# A nanobody on the helices of an Hpt domain

The surface this nanobody covers is a helical face of an Hpt domain-containing protein from Flavobacterium sp., where acidic side chains sit among leucines, isoleucines and a tryptophan. Every structure and every verdict on binding here comes from computation, not from experiment.

Target sequence: MAINYNLAKVFALADGDTDFVLKIARIFVEDVPKDLKELEKAIKQKKYEEAFLFAHKIKPSLELFGMLITHDDIILIESWAQLKGKRKEIAATFDSIKIQIGKAIKEIKKDYSIQ

Starting nanobody: QVQLQESGGGLVQPGGSLRLSCAASGSTFSLNIAGWYRQAPGKQREPVAISSSKGVTLYAEPVKGRFTISRDNAQNKVYLQMNSLKPEDTAVYYCWLFEATLLQESWGQGTQVTVSS

Predicted starting complex, target first:
Amino acid sequence: MAINYNLAKVFALADGDTDFVLKIARIFVEDVPKDLKELEKAIKQKKYEEAFLFAHKIKPSLELFGMLITHDDIILIESWAQLKGKRKEIAATFDSIKIQIGKAIKEIKKDYSIQ
Amino acid sequence: QVQLQESGGGLVQPGGSLRLSCAASGSTFSLNIAGWYRQAPGKQREPVAISSSKGVTLYAEPVKGRFTISRDNAQNKVYLQMNSLKPEDTAVYYCWLFEATLLQESWGQGTQVTVSS
Repeated sequence: MAINYNLAKVFALADGDTDFVLKIARIFVEDVPKDLKELEKAIKQKKYEEAFLFAHKIKPSLELFGMLITHDDIILIESWAQLKGKRKEIAATFDSIKIQIGKAIKEIKKDYSIQ
Repeated sequence: QVQLQESGGGLVQPGGSLRLSCAASGSTFSLNIAGWYRQAPGKQREPVAISSSKGVTLYAEPVKGRFTISRDNAQNKVYLQMNSLKPEDTAVYYCWLFEATLLQESWGQGTQVTVSS
């Protein structure tokens, strides 16, 4: 089965500091789900400025964790917010983001013994 | 770095049509999310149409039903078919691409579209 995240960039930055890698993994697991809930709420309420802000906030974490396909989907959410689109236009895109982040978090928690 | 080159702009009468083309080239890239922005004189650059490789298309409200974005992934090209053009469509149109492996957006130099009698 394919790995749903890649921490190669974090390992390169860490230069053997495994505590640093663990800290980054914990931050992802703690923070990204909270931001994702706020993004979902903003989309449902068509609060486009909030949707853009939370999508933008999640984006660097997806890059750092090598989740490039999910990163593309987040960019599409940002574009949707700028265009003030209809919810049905990005519902499938958002569902995919939720699924992919959920899979990554499950693997990260297992790999780093979190919670 | 991805290089973007637009073509197909020009002068057209109201009600006319133009097809913009954007050719993307460079080292390593994928044409996952691309689209068109425009900037009218004295206004901020605004998105017009966005396309994803997964088949999602998004349009600004003033152009819905008149403009159609399409893509040719094999040739790394993005198109904007502009029908029923109005004077308010007069702007410089910019090709835009987000390149996922570089985590960078890229912009073309722009092509002028002028809709006038």

Numbering is sequential along each chain, not by an antibody scheme. At the start, the binder's CDR1 loop meets the target's Asp72 and Ile75, CDR2 lies along the helix from Asp73 to Leu83, and CDR3 reaches Glu63, His71 and Ile75. Each trial swaps binder residues in the baseline, the best design so far, and is compared with it.

## The margins of CDR1 and CDR2

The first trial checks leucine 31 to glycine in silico, and it looks like a major downgrade. The binder's Leu31, in CDR1, has no steady hold on the target, yet the variant has no reliable docked position. Lost contacts cannot explain this, though glycine's flexibility might unsettle the loop.

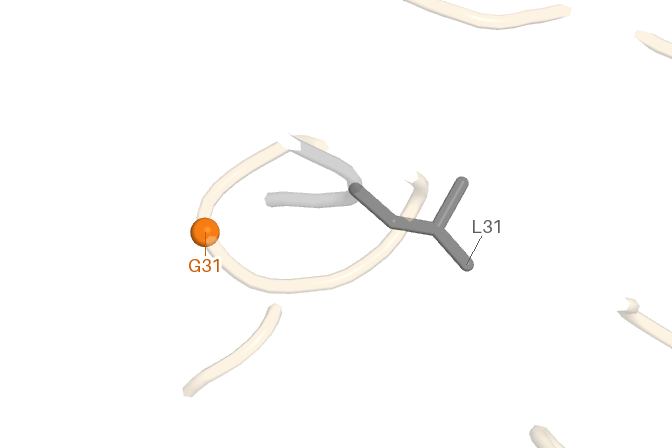
Leucine 31 to glycine, laid onto the baseline pose, with no target residue near enough to draw; close-ups show old side chains in gray, new ones in orange and target residues in blue. Each close-up shows one of several predicted models, with close polar atoms joined by dashes; the text goes by what most predictions agree on, which may be fewer bonds.

With glycine 55 to leucine introduced in CDR2, predicted affinity falls. The binder's Gly55 makes no lasting target contact, and the leucine version cannot be placed with confidence. Perhaps the loop needs a backbone bend that glycine adopts more easily.

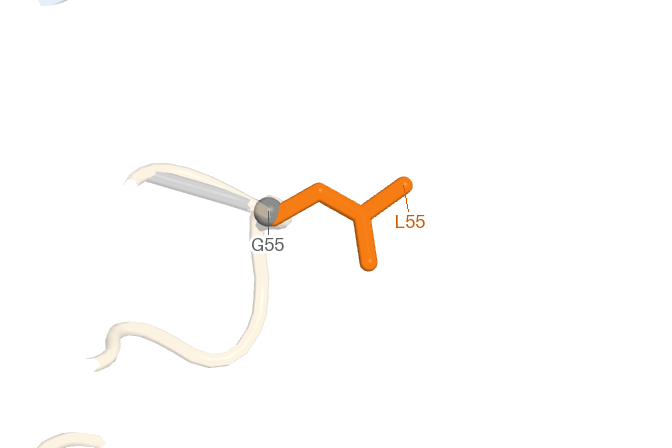
Glycine 55 to leucine, with no target residue close enough to show.

## The loops around the target's His71 and Ile75

Grafting leucine 58 to arginine, phenylalanine 98 to isoleucine and leucine 103 to tyrosine onto the baseline greatly loosens its modelled grip. In CDR2, Leu58 had nestled against the target's Leu76, Ser79, Trp80, Leu83 and Glu89. In CDR3, Phe98 had met the target's His71 and Ile75, and Leu103 its Glu63 and His71. No dependable pose remains. Arginine's charge could be unwelcome on that largely greasy patch, but the swaps cannot be separated.

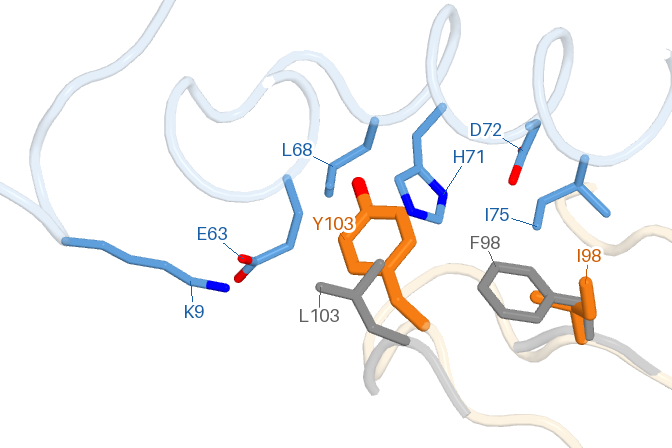
Leucine 103 to tyrosine and phenylalanine 98 to isoleucine, overlaid on the baseline pose near target Glu63, His71 and Ile75.

Introduced alone, isoleucine 33 to alanine gives a predicted affinity that is badly compromised. The binder's Ile33, in CDR1, rests on the target's Asp72 and Ile75, whereas the alanine variant finds no convincing fit. A lone methyl group is probably too small to fill this spot.

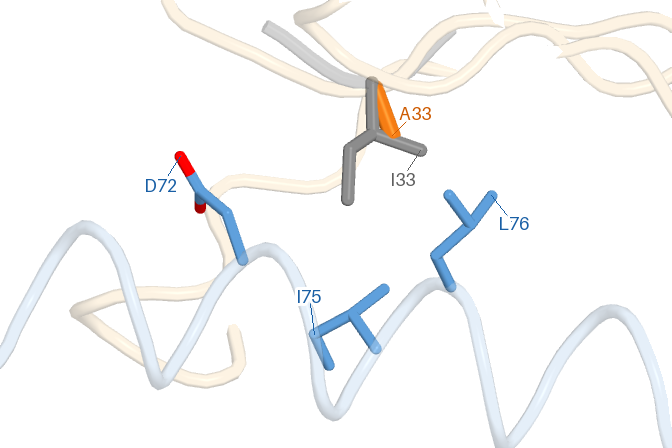
Isoleucine 33 to alanine, overlaid on the baseline pose beside target Asp72, Ile75 and Leu76.

Together, isoleucine 33 to asparagine, phenylalanine 98 to leucine and leucine 103 to valine leave a far weaker predicted binder. The original side chains covered the target's Glu63, His71, Asp72 and Ile75, and now the docking is uncertain. Asparagine lacks isoleucine's branch next to the backbone, which may matter, though any of these swaps could contribute.

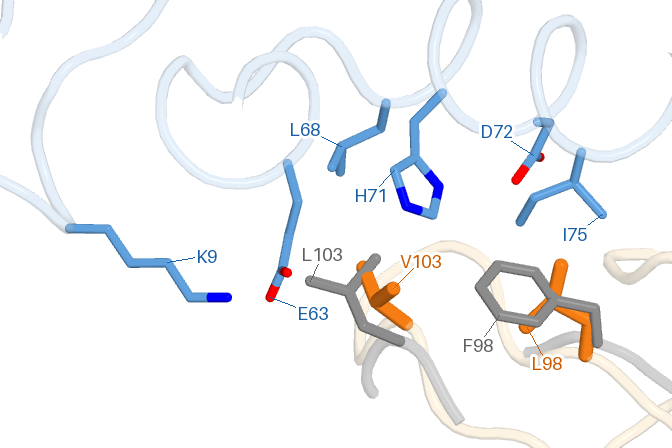
Leucine 103 to valine and phenylalanine 98 to leucine near target Glu63, His71 and Ile75.

Per the model, binding moves upward after phenylalanine 98 to valine alone, and this becomes the baseline. Val98 gives up the ring's contact with the target's His71 but keeps Ile75, while the binder's Ile33 now also reaches the target's Leu76. A compact side chain may let the loops settle better against the helix. Isoleucine and leucine appeared here only alongside other swaps, so their own effects are unknown.

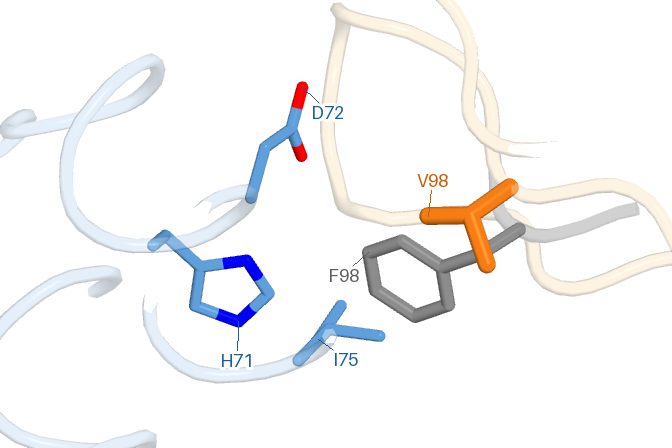
Phenylalanine 98 to valine beside target His71, Asp72 and Ile75.

Checked by itself in silico, leucine 103 to valine looks like a wash, and the baseline keeps leucine. In this baseline, Leu103 leans on the target's Glu63; valine touches both Glu63 and His71 with no clear benefit. Either aliphatic side chain seems to serve.

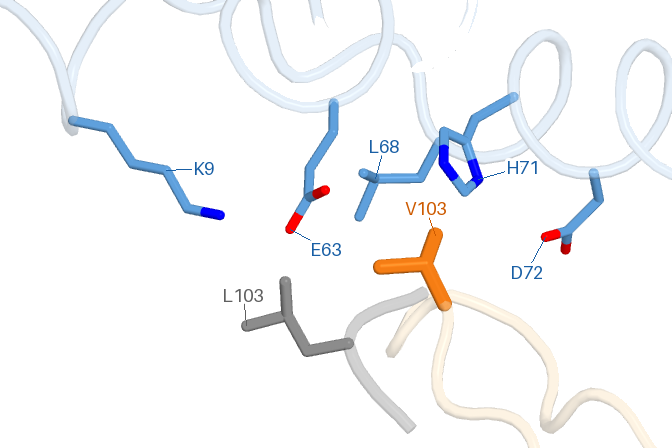
Leucine 103 to valine near target Glu63, Leu68 and His71.

## CDR2 and the tip of CDR3

With valine 56 to serine and threonine 101 to tryptophan introduced, computed affinity drops steeply. Val56, in CDR2, only grazed the target's Glu89 and Thr93, and Thr101, in CDR3, only brushed its Leu68. Such light contacts do little to explain why the variant has no trustworthy pose.

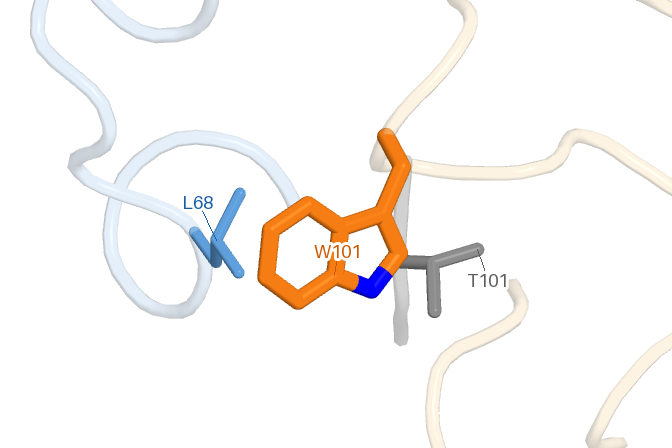
Threonine 101 to tryptophan beside target Leu68.

Adding valine 56 to glycine, alanine 100 to leucine and leucine 102 to isoleucine to the baseline sharply weakens its predicted hold. Besides Val56's light touch, Ala100 skimmed the target's Leu68 and Asp72, and Leu102 had no regular partner. The docking again becomes unreliable. This trial and the previous one both remove Val56, hinting that its branched side chain matters, but neither isolates it.

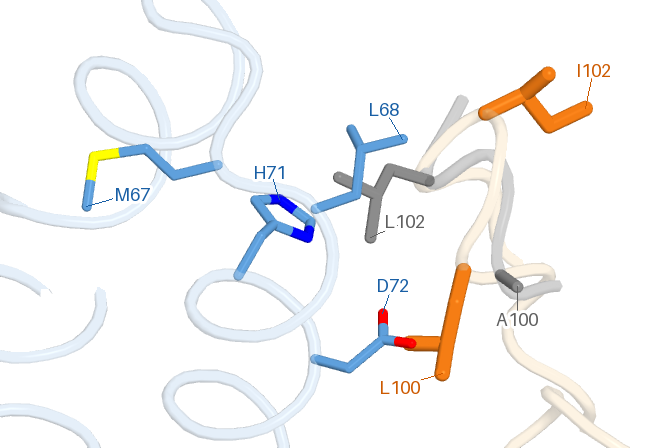
Alanine 100 to leucine and leucine 102 to isoleucine, overlaid on the baseline pose near target Met67, Leu68, His71 and Asp72.

Leucine 58 to phenylalanine, paired with leucine 103 to aspartate, gives a severely reduced predicted affinity. Leu58 had sat against the target's Trp80, Leu83 and Glu89, and Leu103 against its Glu63; the variant cannot be docked with assurance. A rigid ring may not fit where leucine does, and aspartate could repel Glu63.

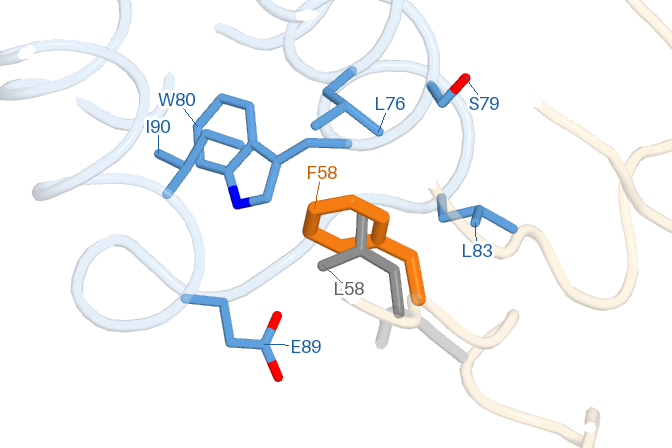
Leucine 58 to phenylalanine among target Leu76, Trp80, Leu83 and Glu89.

## The edge of CDR1

Leucine 31 to glutamate leaves the nanobody a weaker binder in the model. Where leucine had no steady partner, Glu31 makes glancing contact with the target's Asp72. Like charges may contribute, but uncharged glycine also fared poorly, so leucine may simply support the loop's shape.

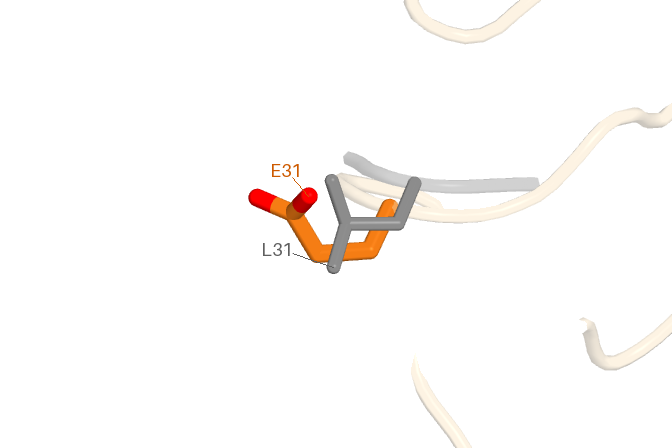
Leucine 31 to glutamate, with no target residue within drawing range.

## The face around the target's Leu76 and Leu83

Modelled binding moves far downward after isoleucine 50 to glutamate and serine 52 to threonine. In CDR2, Ile50 lightly touched the target's Leu76, Ser79 and Leu83, and Ser52 just reached Leu76. No clear pose survives. Burying a charge beside leucines is a plausible cost, although threonine's extra methyl group could also crowd the site.

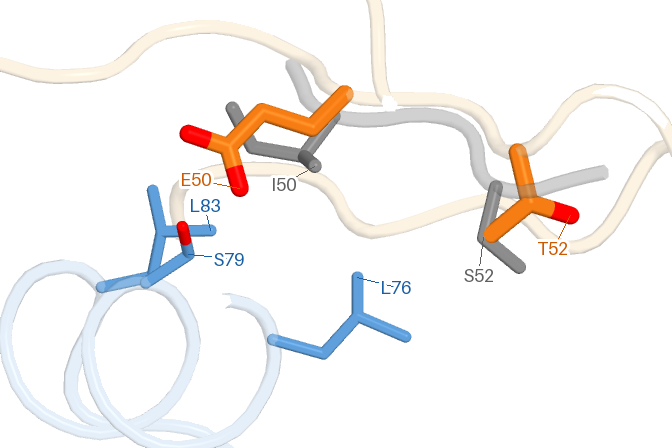
Isoleucine 50 to glutamate and serine 52 to threonine, overlaid on the baseline pose by target Leu76, Ser79 and Leu83.

Tested in silico, leucine 58 to phenylalanine with tyrosine 59 to phenylalanine and leucine 103 to tyrosine looks like a heavy downgrade. The binder's leucines had met the target's Trp80, Leu83, Glu89 and Glu63, while Tyr59 scarcely reached Leu83. The variant's placement is doubtful, perhaps because rings are too bulky at one or both leucine sites.

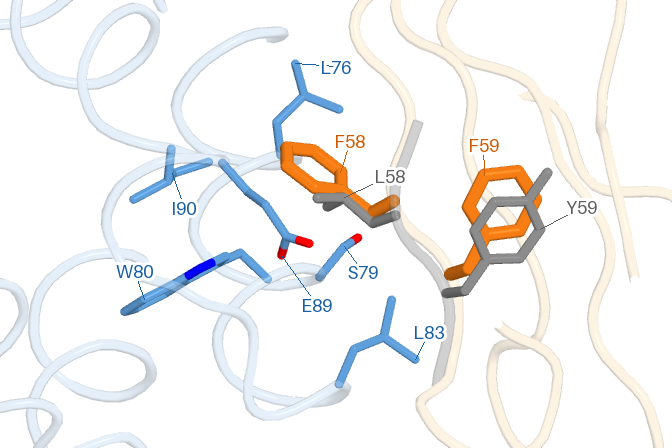
Leucine 58 to phenylalanine and tyrosine 59 to phenylalanine near target Trp80, Leu83 and Glu89.

With serine 52 to valine, leucine 58 to phenylalanine and glutamate 99 to phenylalanine introduced, expected affinity plunges. Ser52 and CDR3's Glu99 had only brushed the target's Leu76 and Asp72, respectively, so Leu58 had most to lose. Again there is no credible pose. Every variant replacing Leu58 fares very poorly, suggesting that leucine's shape suits the patch, though all carry other swaps.

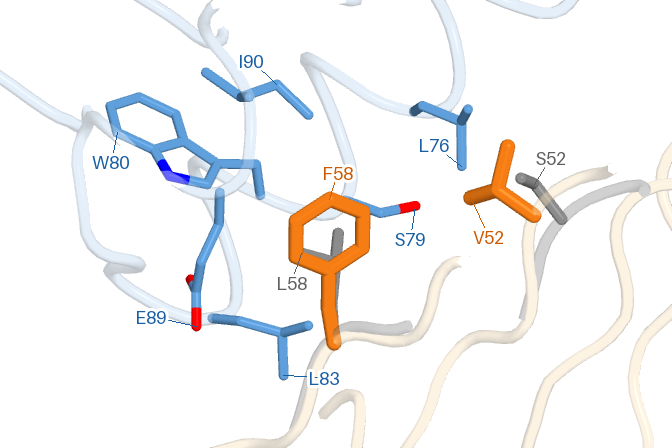
Leucine 58 to phenylalanine and serine 52 to valine, overlaid on the baseline pose near target Leu76, Trp80 and Leu83.

## Around the target's Asp72 and Leu68

Grafting isoleucine 33 to threonine and alanine 100 to lysine onto the baseline improves its predicted grip, and both carry forward. Ile33 had pressed against the target's Asp72, Ile75 and Leu76. Thr33 lets go of Leu76, keeps Ile75 and hydrogen-bonds to Asp72, as the binder's Ser53 now does too. Lys100 lies against the target's Leu68 and Asp72, which alanine hardly reached.

Unlike alanine or asparagine, threonine keeps isoleucine's branch next to the backbone, and it offers a hydroxyl. Lysine brings a long carbon chain suited to leucine and a positive charge near an acid. Either or both could account for the gain.

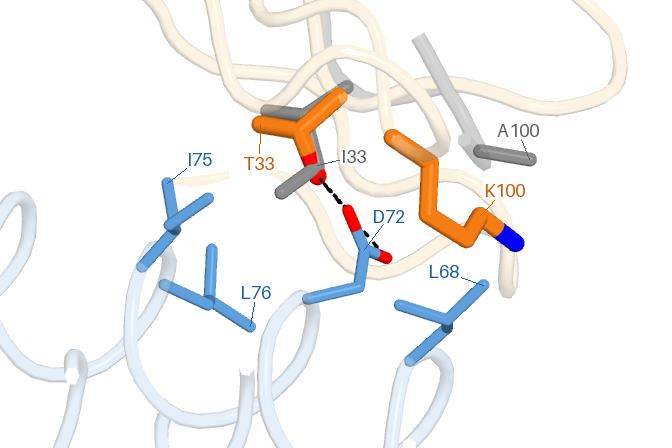
Isoleucine 33 to threonine and alanine 100 to lysine with target Leu68, Asp72, Ile75 and Leu76.

Introduced together, phenylalanine 29 to valine, threonine 101 to glutamine and leucine 103 to valine give an improved computed affinity, and all join the baseline. Position 29, in CDR1, has no steady target contact before or after. Gln101 grazes the target's Leu68, where threonine had no lasting contact in the outgoing baseline, and Val103 keeps leucine's contacts with Glu63 and His71. The binder's Thr33 loses its packing against Ile75. These small shifts do not explain the improvement.

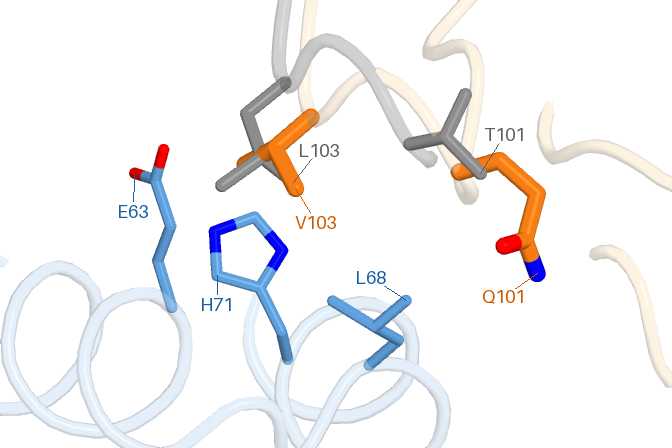
Leucine 103 to valine and threonine 101 to glutamine near target Glu63, Leu68 and His71.

## CDR1 and CDR2 beside the helix

Leucine 31 to glycine with valine 56 to isoleucine leaves a weaker predicted binder, so neither is kept. Position 31 still has no steady partner, and Ile56 rests on the target's Leu76 as valine did, but the binder's Leu58 loses contact with the target's Ser79. The larger isoleucine may nudge CDR2, though glycine 31 already hurt an earlier baseline by itself.

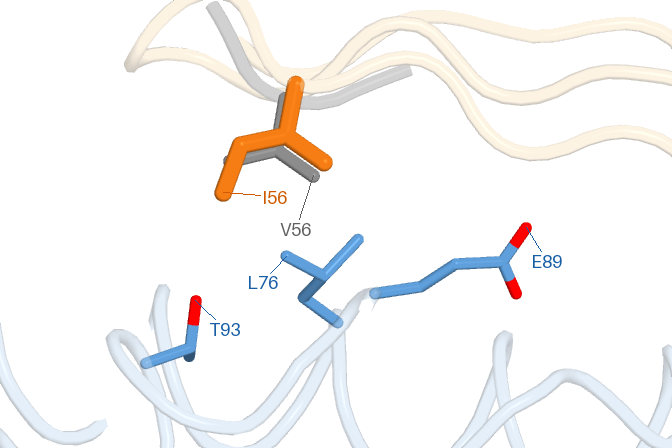
Valine 56 to isoleucine near target Leu76, Glu89 and Thr93.

## What this surface wants

The best design carries Val29, Thr33, Val98, Lys100, Gln101 and Val103. It is predicted to bind far better than the start, with a confidently modelled interface.

Final nanobody: QVQLQESGGGLVQPGGSLRLSCAASGSTVSLNTAGWYRQAPGKQREPVAISSSKGVTLYAEPVKGRFTISRDNAQNKVYLQMNSLKPEDTAVYYCWLVEKQLVQESWGQGTQVTVSS

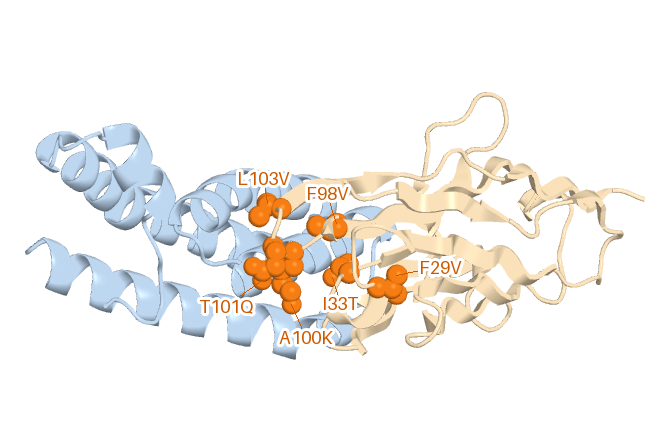
The final complex, with the target in pale blue, the binder in pale orange and side chains that differ from the start as orange spheres.

The predictions favor hydrogen-bond donors and positive charge facing the target's acids. The binder's Thr33 and Ser53 hydrogen-bond to Asp72, and Lys100 lies over Asp72 and Leu68. Its Lys54 and Lys64, never swapped, form salt bridges with Asp73 and Glu89, respectively.

Elsewhere they favor mostly modest aliphatic side chains. The binder's Leu58 spans the target's Leu76, Ser79, Trp80, Leu83 and Glu89, with Ser52 and Val56 on Leu76 and Ile50 on Ser79. Valine at binder position 98 is preferred over phenylalanine against Ile75, which Trp96 also covers, and valine or leucine at 103 suits Glu63 and His71. From the framework, Pro47 meets the target's Gln82 and Leu83, and Tyr37 hydrogen-bonds to Gln82.

Single swaps argue against alanine at binder position 33 and against replacing Leu31 or Gly55, despite their lack of steady contacts. More tentatively, from combined swaps, the predictions disfavor arginine or phenylalanine at 58, glutamate at 50, tyrosine or aspartate at 103, and trimming Val56.